Target, a response regulator transcription factor from Gammaproteobacteria (possibly a single domain of it): MKPPLIYVLDDDDSVRIALDSYIRCLGFNVETFSSGRQLLASAHLVEVSCVISDVQMPAMNGFDVLAALQQMQPPVPVILLTAFFEDCLKRKALALGATAFLSKPFSSAEMLKALEAVL

Starting binder, a 116-residue nanobody: QVQLQESGGGLVQPGGSLRLSCAASGDTFSIKAMGWYRQSPGKQRELVATINTDDETRHVYSVKGRFTISRENAKNAWYLQMNSLKPEDTGVYYCHAAYLKYAESWGQGTQVTVSS

Computed backbone of the complex, before any changes:
Amino acid sequence: MKPPLIYVLDDDDSVRIALDSYIRCLGFNVETFSSGRQLLASAHLVEVSCVISDVQMPAMNGFDVLAALQQMQPPVPVILLTAFFEDCLKRKALALGATAFLSKPFSSAEMLKALEAVL
Amino acid sequence: QVQLQESGGGLVQPGGSLRLSCAASGDTFSIKAMGWYRQSPGKQRELVATINTDDETRHVYSVKGRFTISRENAKNAWYLQMNSLKPEDTGVYYCHAAYLKYAESWGQGTQVTVSS
Repeated sequence: MKPPLIYVLDDDDSVRIALDSYIRCLGFNVETFSSGRQLLASAHLVEVSCVISDVQMPAMNGFDVLAALQQMQPPVPVILLTAFFEDCLKRKALALGATAFLSKPFSSAEMLKALEAVL
Repeated sequence: QVQLQESGGGLVQPGGSLRLSCAASGDTFSIKAMGWYRQSPGKQRELVATINTDDETRHVYSVKGRFTISRENAKNAWYLQMNSLKPEDTGVYYCHAAYLKYAESWGQGTQVTVSS
């Protein structure tokens, strides 16, 4: 059985590296991106099981990425991460179809629950 | 390097059909995903449909049931069959190839105009 492929999107190099290692330790394949544009044009977009994306990014923020992925058929599940957690932003993200909206740092329990809901 | 050439665009009436073709030449063994994007006047270029080397596909919701992407590996070609065309489908259509390590190639674009 092939591990599911998870896309990780964050423009901060150190955060992206830490997420890559963490998600791989959970037993998933990972491909990382520093921009939403690269992610949306990527070679494995058809196969990806879930996208974990930062919200605060220049040019194409996490809500822009969510909107693009939600217009696809089949849709691509999206987990959003933010250093600036607010309940109103969480409600907005979930109303727009995000699977989860988590703070950075997040608890392992929160991330595992979100990934299990997708996979 | 991979060179991509589109063909099959043109002017059609609403409800009509077109078949776009993309021919790839060069180092085609590196291609991992093949696709079509479009750019309507005043809008950003958007994915229309993509297909991988296992023939799994994704498409934008607005073309569901009307457009079909397919490929012909022996000819290094992929196609977009566009049925039930609407004026909203008007734009420049680009074929696209994606490779590992975030690399990609684009065609020059072919105009599709849906107008009565």

The site comprised the target's strand at Glu31 to Phe33, the helix and loop residues from Arg37 to Val48, and the stretch from Gln71 to Val76. In the starting model, the binder's CDR1 lay over target Ala43, CDR2 faced Val46, Glu47 and the Gln73 loop, and CDR3 reached Arg37, Ala41 and the strand. Numbering is sequential along each chain and follows no antibody scheme. All structures and changes in binding described here were computed, not measured.

The first mutant was A33L in CDR1, where the alanine rested against target Ala43. Predicted affinity decreased sharply, and the nanobody could no longer be placed reliably. Leucine was probably too large for a position so close to the target's loop.

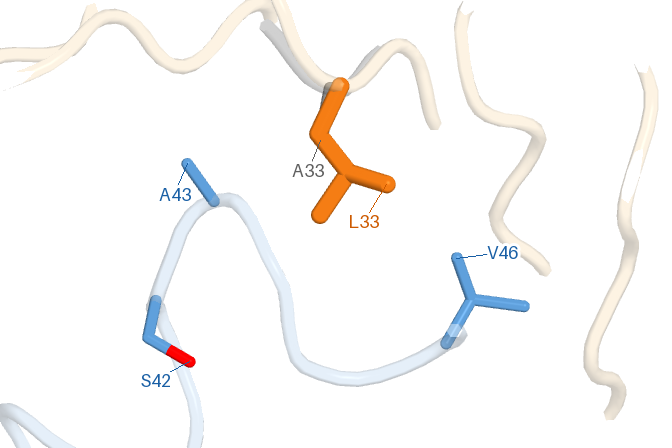
A33L beside target Ser42, Ala43 and Val46, with the old side chain gray, the new one orange and target residues blue. Here and below, any dashes link polar atoms that lie close in one sampled model; only those that persist from model to model count as bonds in the text.

T57F replaced a CDR2 threonine that only grazed target Val46, Gln73 and Pro74. Predicted affinity increased, and the swap was carried forward. Phenylalanine touched the same residues just as lightly, so the contacts did not explain the gain.

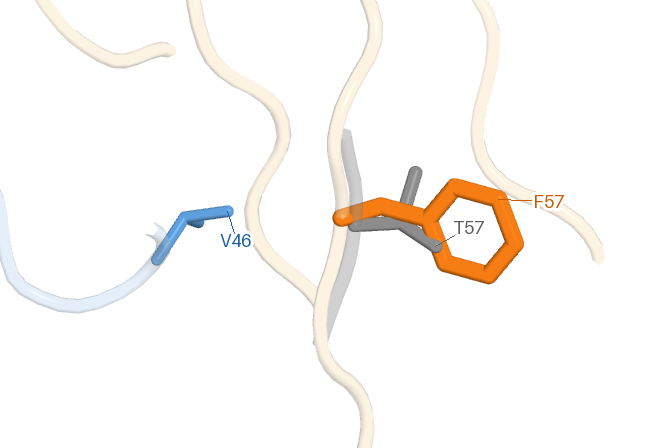
T57F with target Val46.

F57L exchanged that ring, at the fringe of target Val46, Gln73 and Pro74, for an aliphatic side chain. The swap was predicted to destabilize the complex, and Phe57 stayed. Leucine made similarly faint contacts, while binder Asp54 now lay near target Glu47. A shift in CDR2 that brought these negative charges together may have contributed.

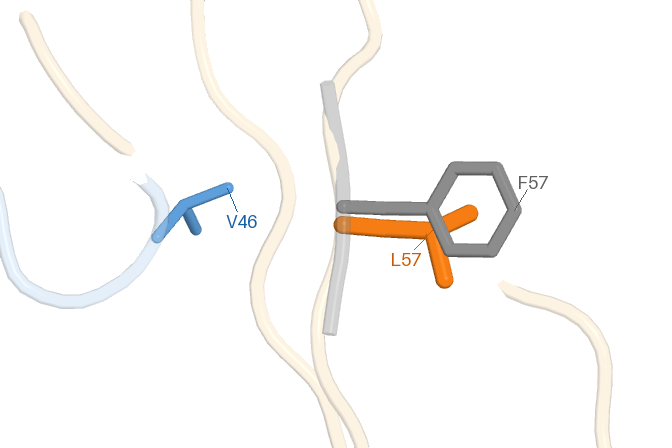
F57L with target Val46.

In H59I, the outgoing CDR2 histidine lay against target Gln73 and shared a backbone-to-backbone hydrogen bond with it. Predicted affinity increased, making this the best design so far. Isoleucine kept the backbone bond, binder Lys64 took over the packing against Gln73, and binder Arg58 stopped packing against target Pro74. A β-branched residue may have suited the extended backbone that this hydrogen bond uses.

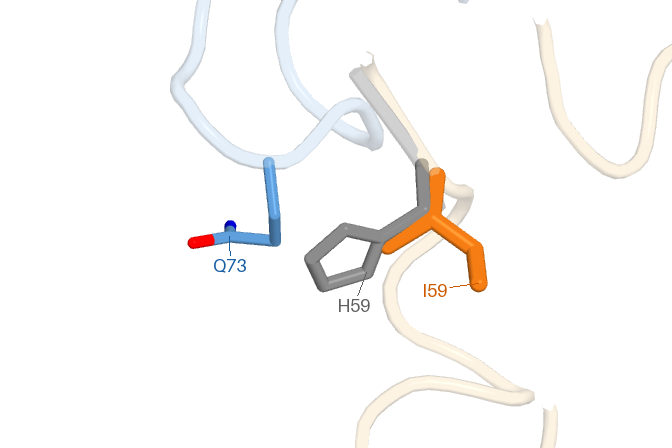
H59I with target Gln73.

D55G/E56R removed two acidic side chains from CDR2. Asp55 had no lasting contact with the target, whereas Glu56 sat close to the similarly charged target Glu47. The pair was predicted to stabilize the complex, and both swaps were kept. Gly55 stayed clear of the target, and Arg56 only brushed Val46 and Glu47. Relief of charge repulsion was a plausible cause, although neither swap was tested alone.

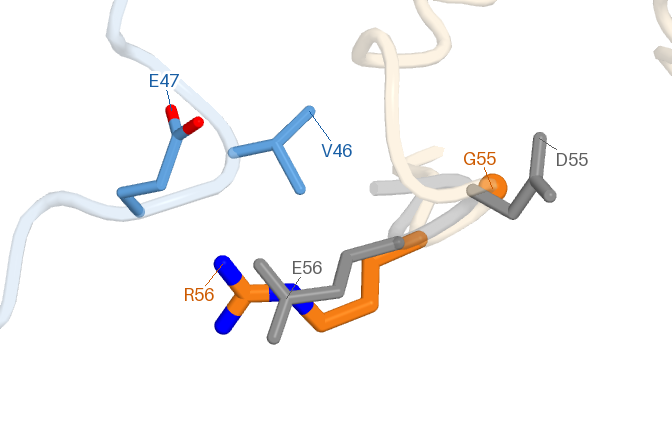
D55G/E56R with target Val46 and Glu47.

A33V/I51V changed the alanine that met target Ala43 and a CDR2 isoleucine in marginal contact with target Val46. Relative to the best design so far, predicted affinity decreased greatly, and no dependable binding arrangement emerged. Crowding at position 33 would agree with A33L, but a contribution from I51V could not be excluded.

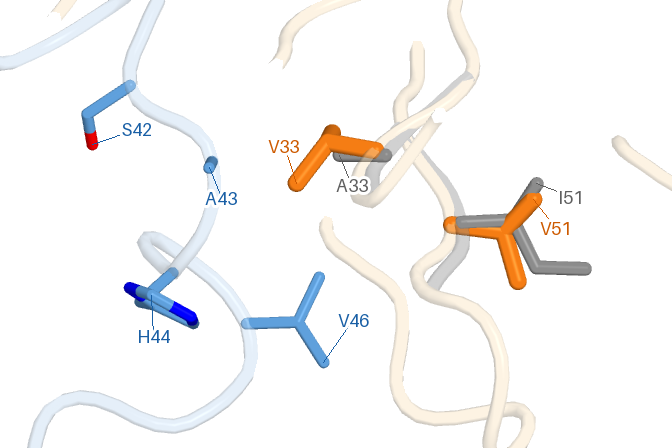
A33V/I51V laid onto the earlier design's pose, with target Ser42, Ala43, His44 and Val46.

N52S shortened a CDR2 asparagine that nestled against target Val46 and Glu47 and hydrogen-bonded to the latter. Predicted affinity decreased, so Asn52 was retained. Serine held only the Val46 contact and was probably too short to reach Glu47. A new salt bridge from binder Arg56 to that glutamate apparently did not make up the loss.

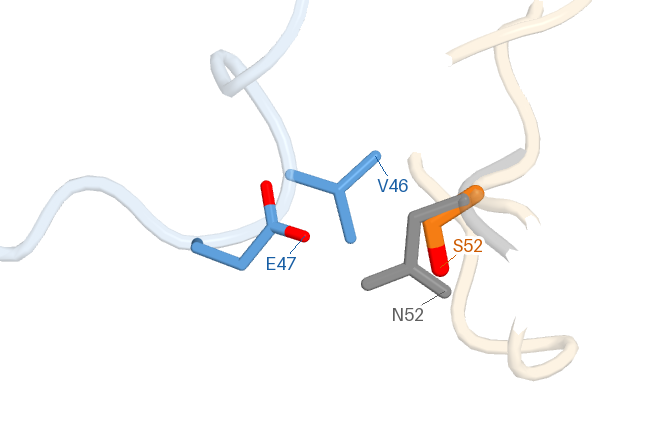
N52S with target Val46 and Glu47.

L100D put a charge in CDR3, where leucine had skimmed target Ala43 and His44. Predicted affinity was essentially unchanged, and the swap was not adopted. Aspartate formed a hydrogen bond to His44, whose benefit may have been offset by the cost of drawing a carboxylate away from water.

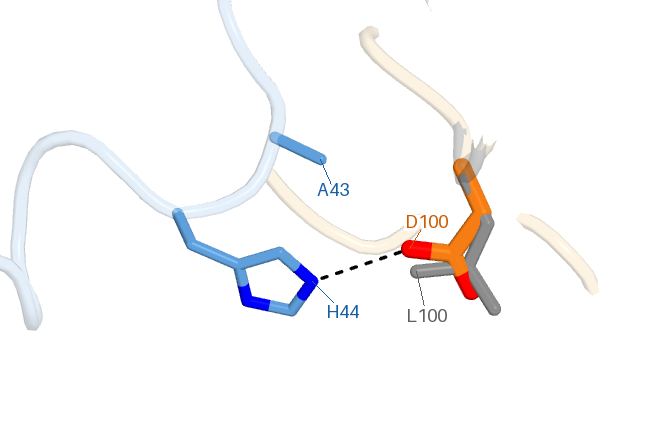
L100D with target Ala43 and His44.

A33S/M34V altered neighbors in CDR1, of which Ala33 touched target Ala43 and Met34 had no persistent target contact. The modelled complex was about as stable as before, and neither swap was kept. Ser33 hydrogen-bonded to the backbone of Ala43, while Val34 remained out of contact. Serine seemed small enough to fit, though the pair brought no net gain.

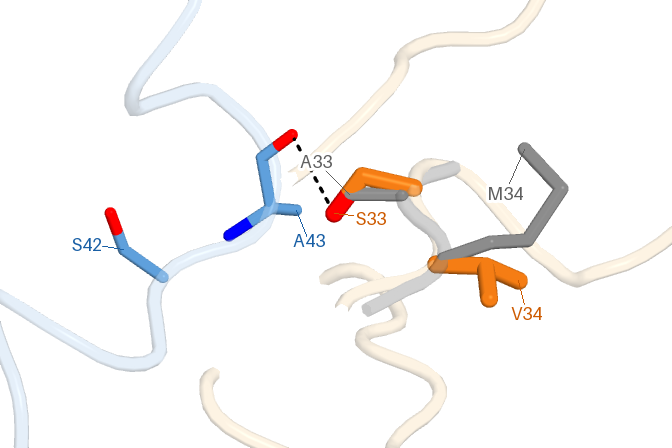
A33S/M34V with target Ser42 and Ala43.

D54G removed a CDR2 aspartate that had no regular partner on the target. Predicted affinity held level, and Asp54 remained. Glycine found no partner either, which suggested that removing negative charge from this loop mattered little when the charge was away from the target.

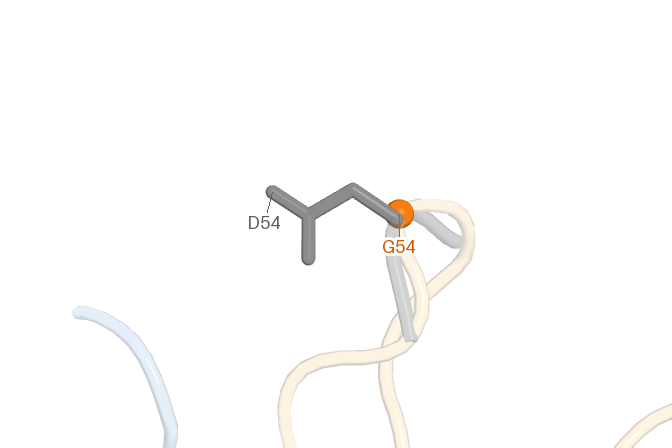
D54G, with no target residue close enough to be drawn.

I59Y placed a phenol ring where isoleucine made its backbone hydrogen bond with target Gln73. It was predicted to destabilize the complex severely. That bond survived, but binder Asn52 lost its packing against target Glu47, and binder Arg58 lost its hydrogen bond to the backbone of target Val48. The bulky ring may have displaced CDR2 enough to loosen these other contacts.

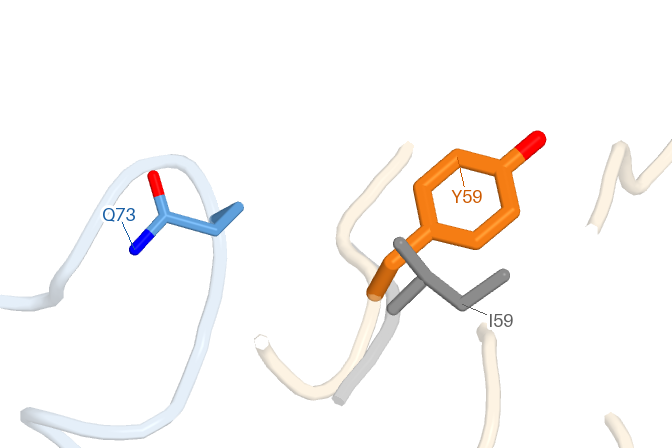
I59Y with target Gln73.

I59F/Y99K changed the same isoleucine, bonded to target Gln73, along with a CDR3 tyrosine in glancing contact with target Ala43. Predicted affinity decreased, and the mutant was set aside. Phe59 preserved the backbone bond and Lys99 still grazed Ala43, so the contacts offered no explanation. Histidine and tyrosine had also fared worse than isoleucine at position 59, hinting that rings fitted poorly there, but Y99K may have shared the blame.

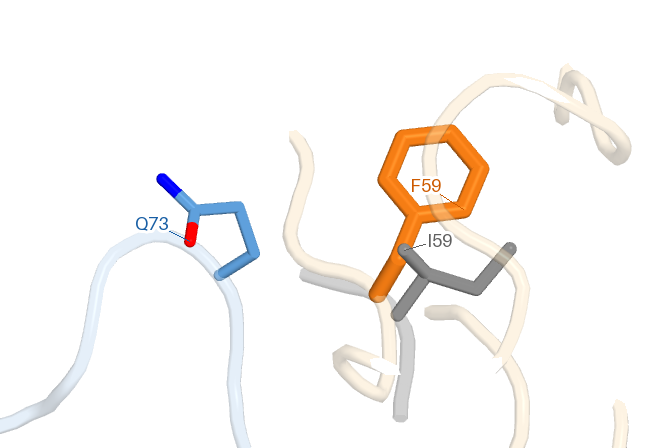
I59F with target Gln73.

T50L enlarged a CDR2 threonine that, in the best design so far, only lightly touched target Leu45 and Val46. The result was a decrease in predicted affinity. Leucine did pack against both hydrophobic residues, so closer contact alone was not enough. Fitting it in may have strained the surrounding interface.

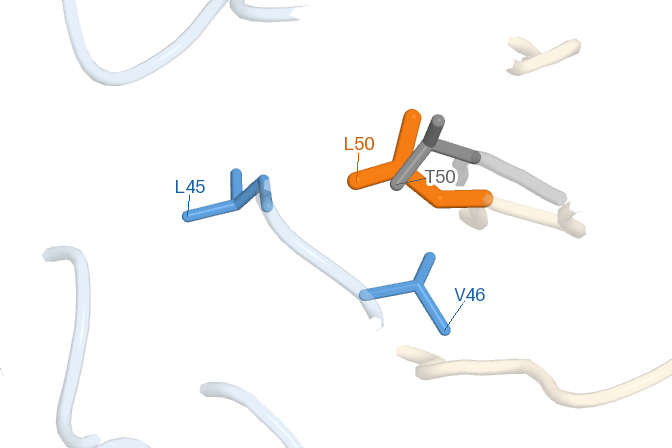
T50L with target Leu45 and Val46.

R58H replaced a CDR2 arginine that hydrogen-bonded to the target backbone at Leu45, Val46, Val48, Pro74 and Pro75 and lay against Val46 and Val76. Predicted affinity decreased steeply, leaving no trustworthy model of the complex. Histidine has neither the reach nor the array of hydrogen-bond donors of arginine, and it probably could not bridge the two target segments.

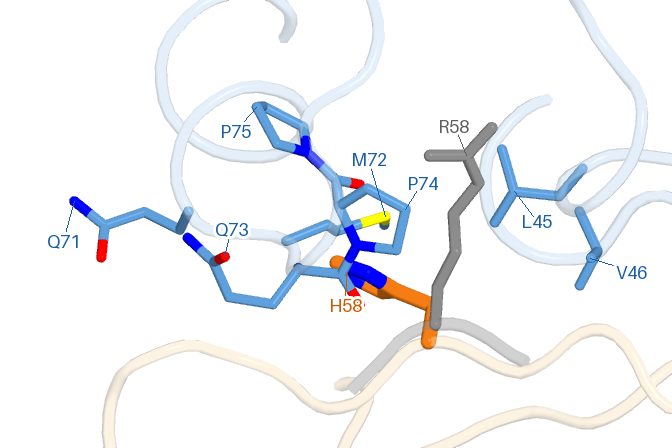
R58H laid onto the earlier design's pose, with target Leu45, Val46 and Gln71 to Pro75.

Y99W enlarged the CDR3 ring that just reached target Ala43. This swap was predicted to destabilize the complex strongly. Tryptophan touched Ala43 just as faintly, and binder Asn52 no longer packed against target Glu47. The larger ring may have shifted how the nanobody sat, but the contacts hardly accounted for so large an effect.

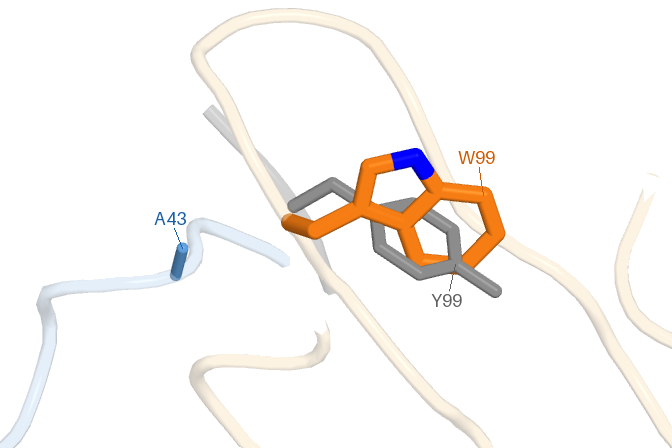
Y99W with target Ala43.

N52D/F57H changed the asparagine that touched target Val46 and hydrogen-bonded to Glu47, together with the phenylalanine bordering target Val46, Gln73 and Pro74. A large decrease in predicted affinity followed. Asp52 kept the Val46 contact but set a negative charge beside Glu47 in place of the hydrogen bond, while His57 stayed peripheral. Binder Thr50 gained packing against Val46 and binder Arg56 a salt bridge to Glu47, without rescuing the mutant. Repulsion was a likely cause, although the loss of Phe57 may also have mattered.

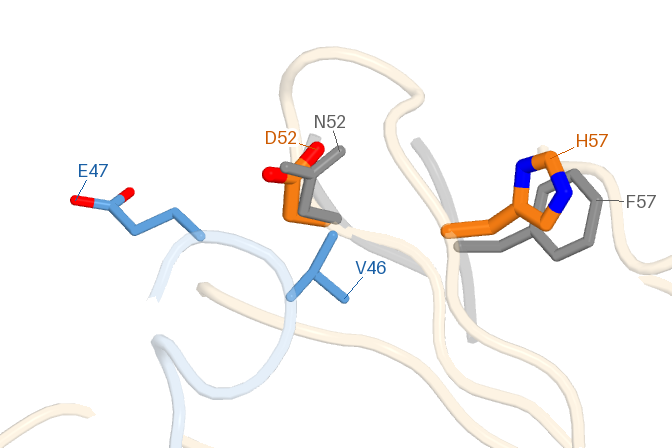
N52D/F57H with target Val46 and Glu47.

The best design overall carried D55G/E56R/T57F/H59I, with a confidently modelled interface and a predicted affinity far above that of the start. Its sequence was: QVQLQESGGGLVQPGGSLRLSCAASGDTFSIKAMGWYRQSPGKQRELVATINTDGRFRIVYSVKGRFTISRENAKNAWYLQMNSLKPEDTGVYYCHAAYLKYAESWGQGTQVTVSS

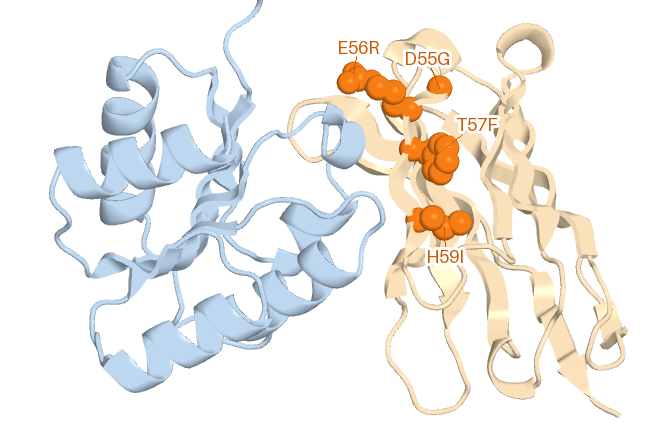
The whole final complex, with the target pale blue, the binder pale orange and side chains that differ from the start as orange spheres.

Against this target, the predictions favored a binder anchored through CDR2. Arg58 supplied a long hydrogen-bond donor to the target backbone around Val46 and Pro74, and Asn52 a neutral partner for target Glu47. Isoleucine was preferred at position 59, beside target Gln73, and phenylalanine at 57, for reasons the contacts left open. Gly55 with Arg56 did better than the original acidic pair, and position 33 suited a side chain as small as alanine or serine.

Other binder contacts were present in both the starting and final models but were never varied. These were Lys32 and Ala98 with target Ala43, Tyr37 with Leu40, Leu47 with Met72, Tyr61 with Gln71 and Gln73, His96 with Ala41, Tyr102 with the strand, and Glu104 in a salt bridge with Arg37.

The predictions argued against acidic residues close to target Glu47, shorter side chains at binder positions 52 and 58, rings at 59, and extra bulk at 33, 50 or 99.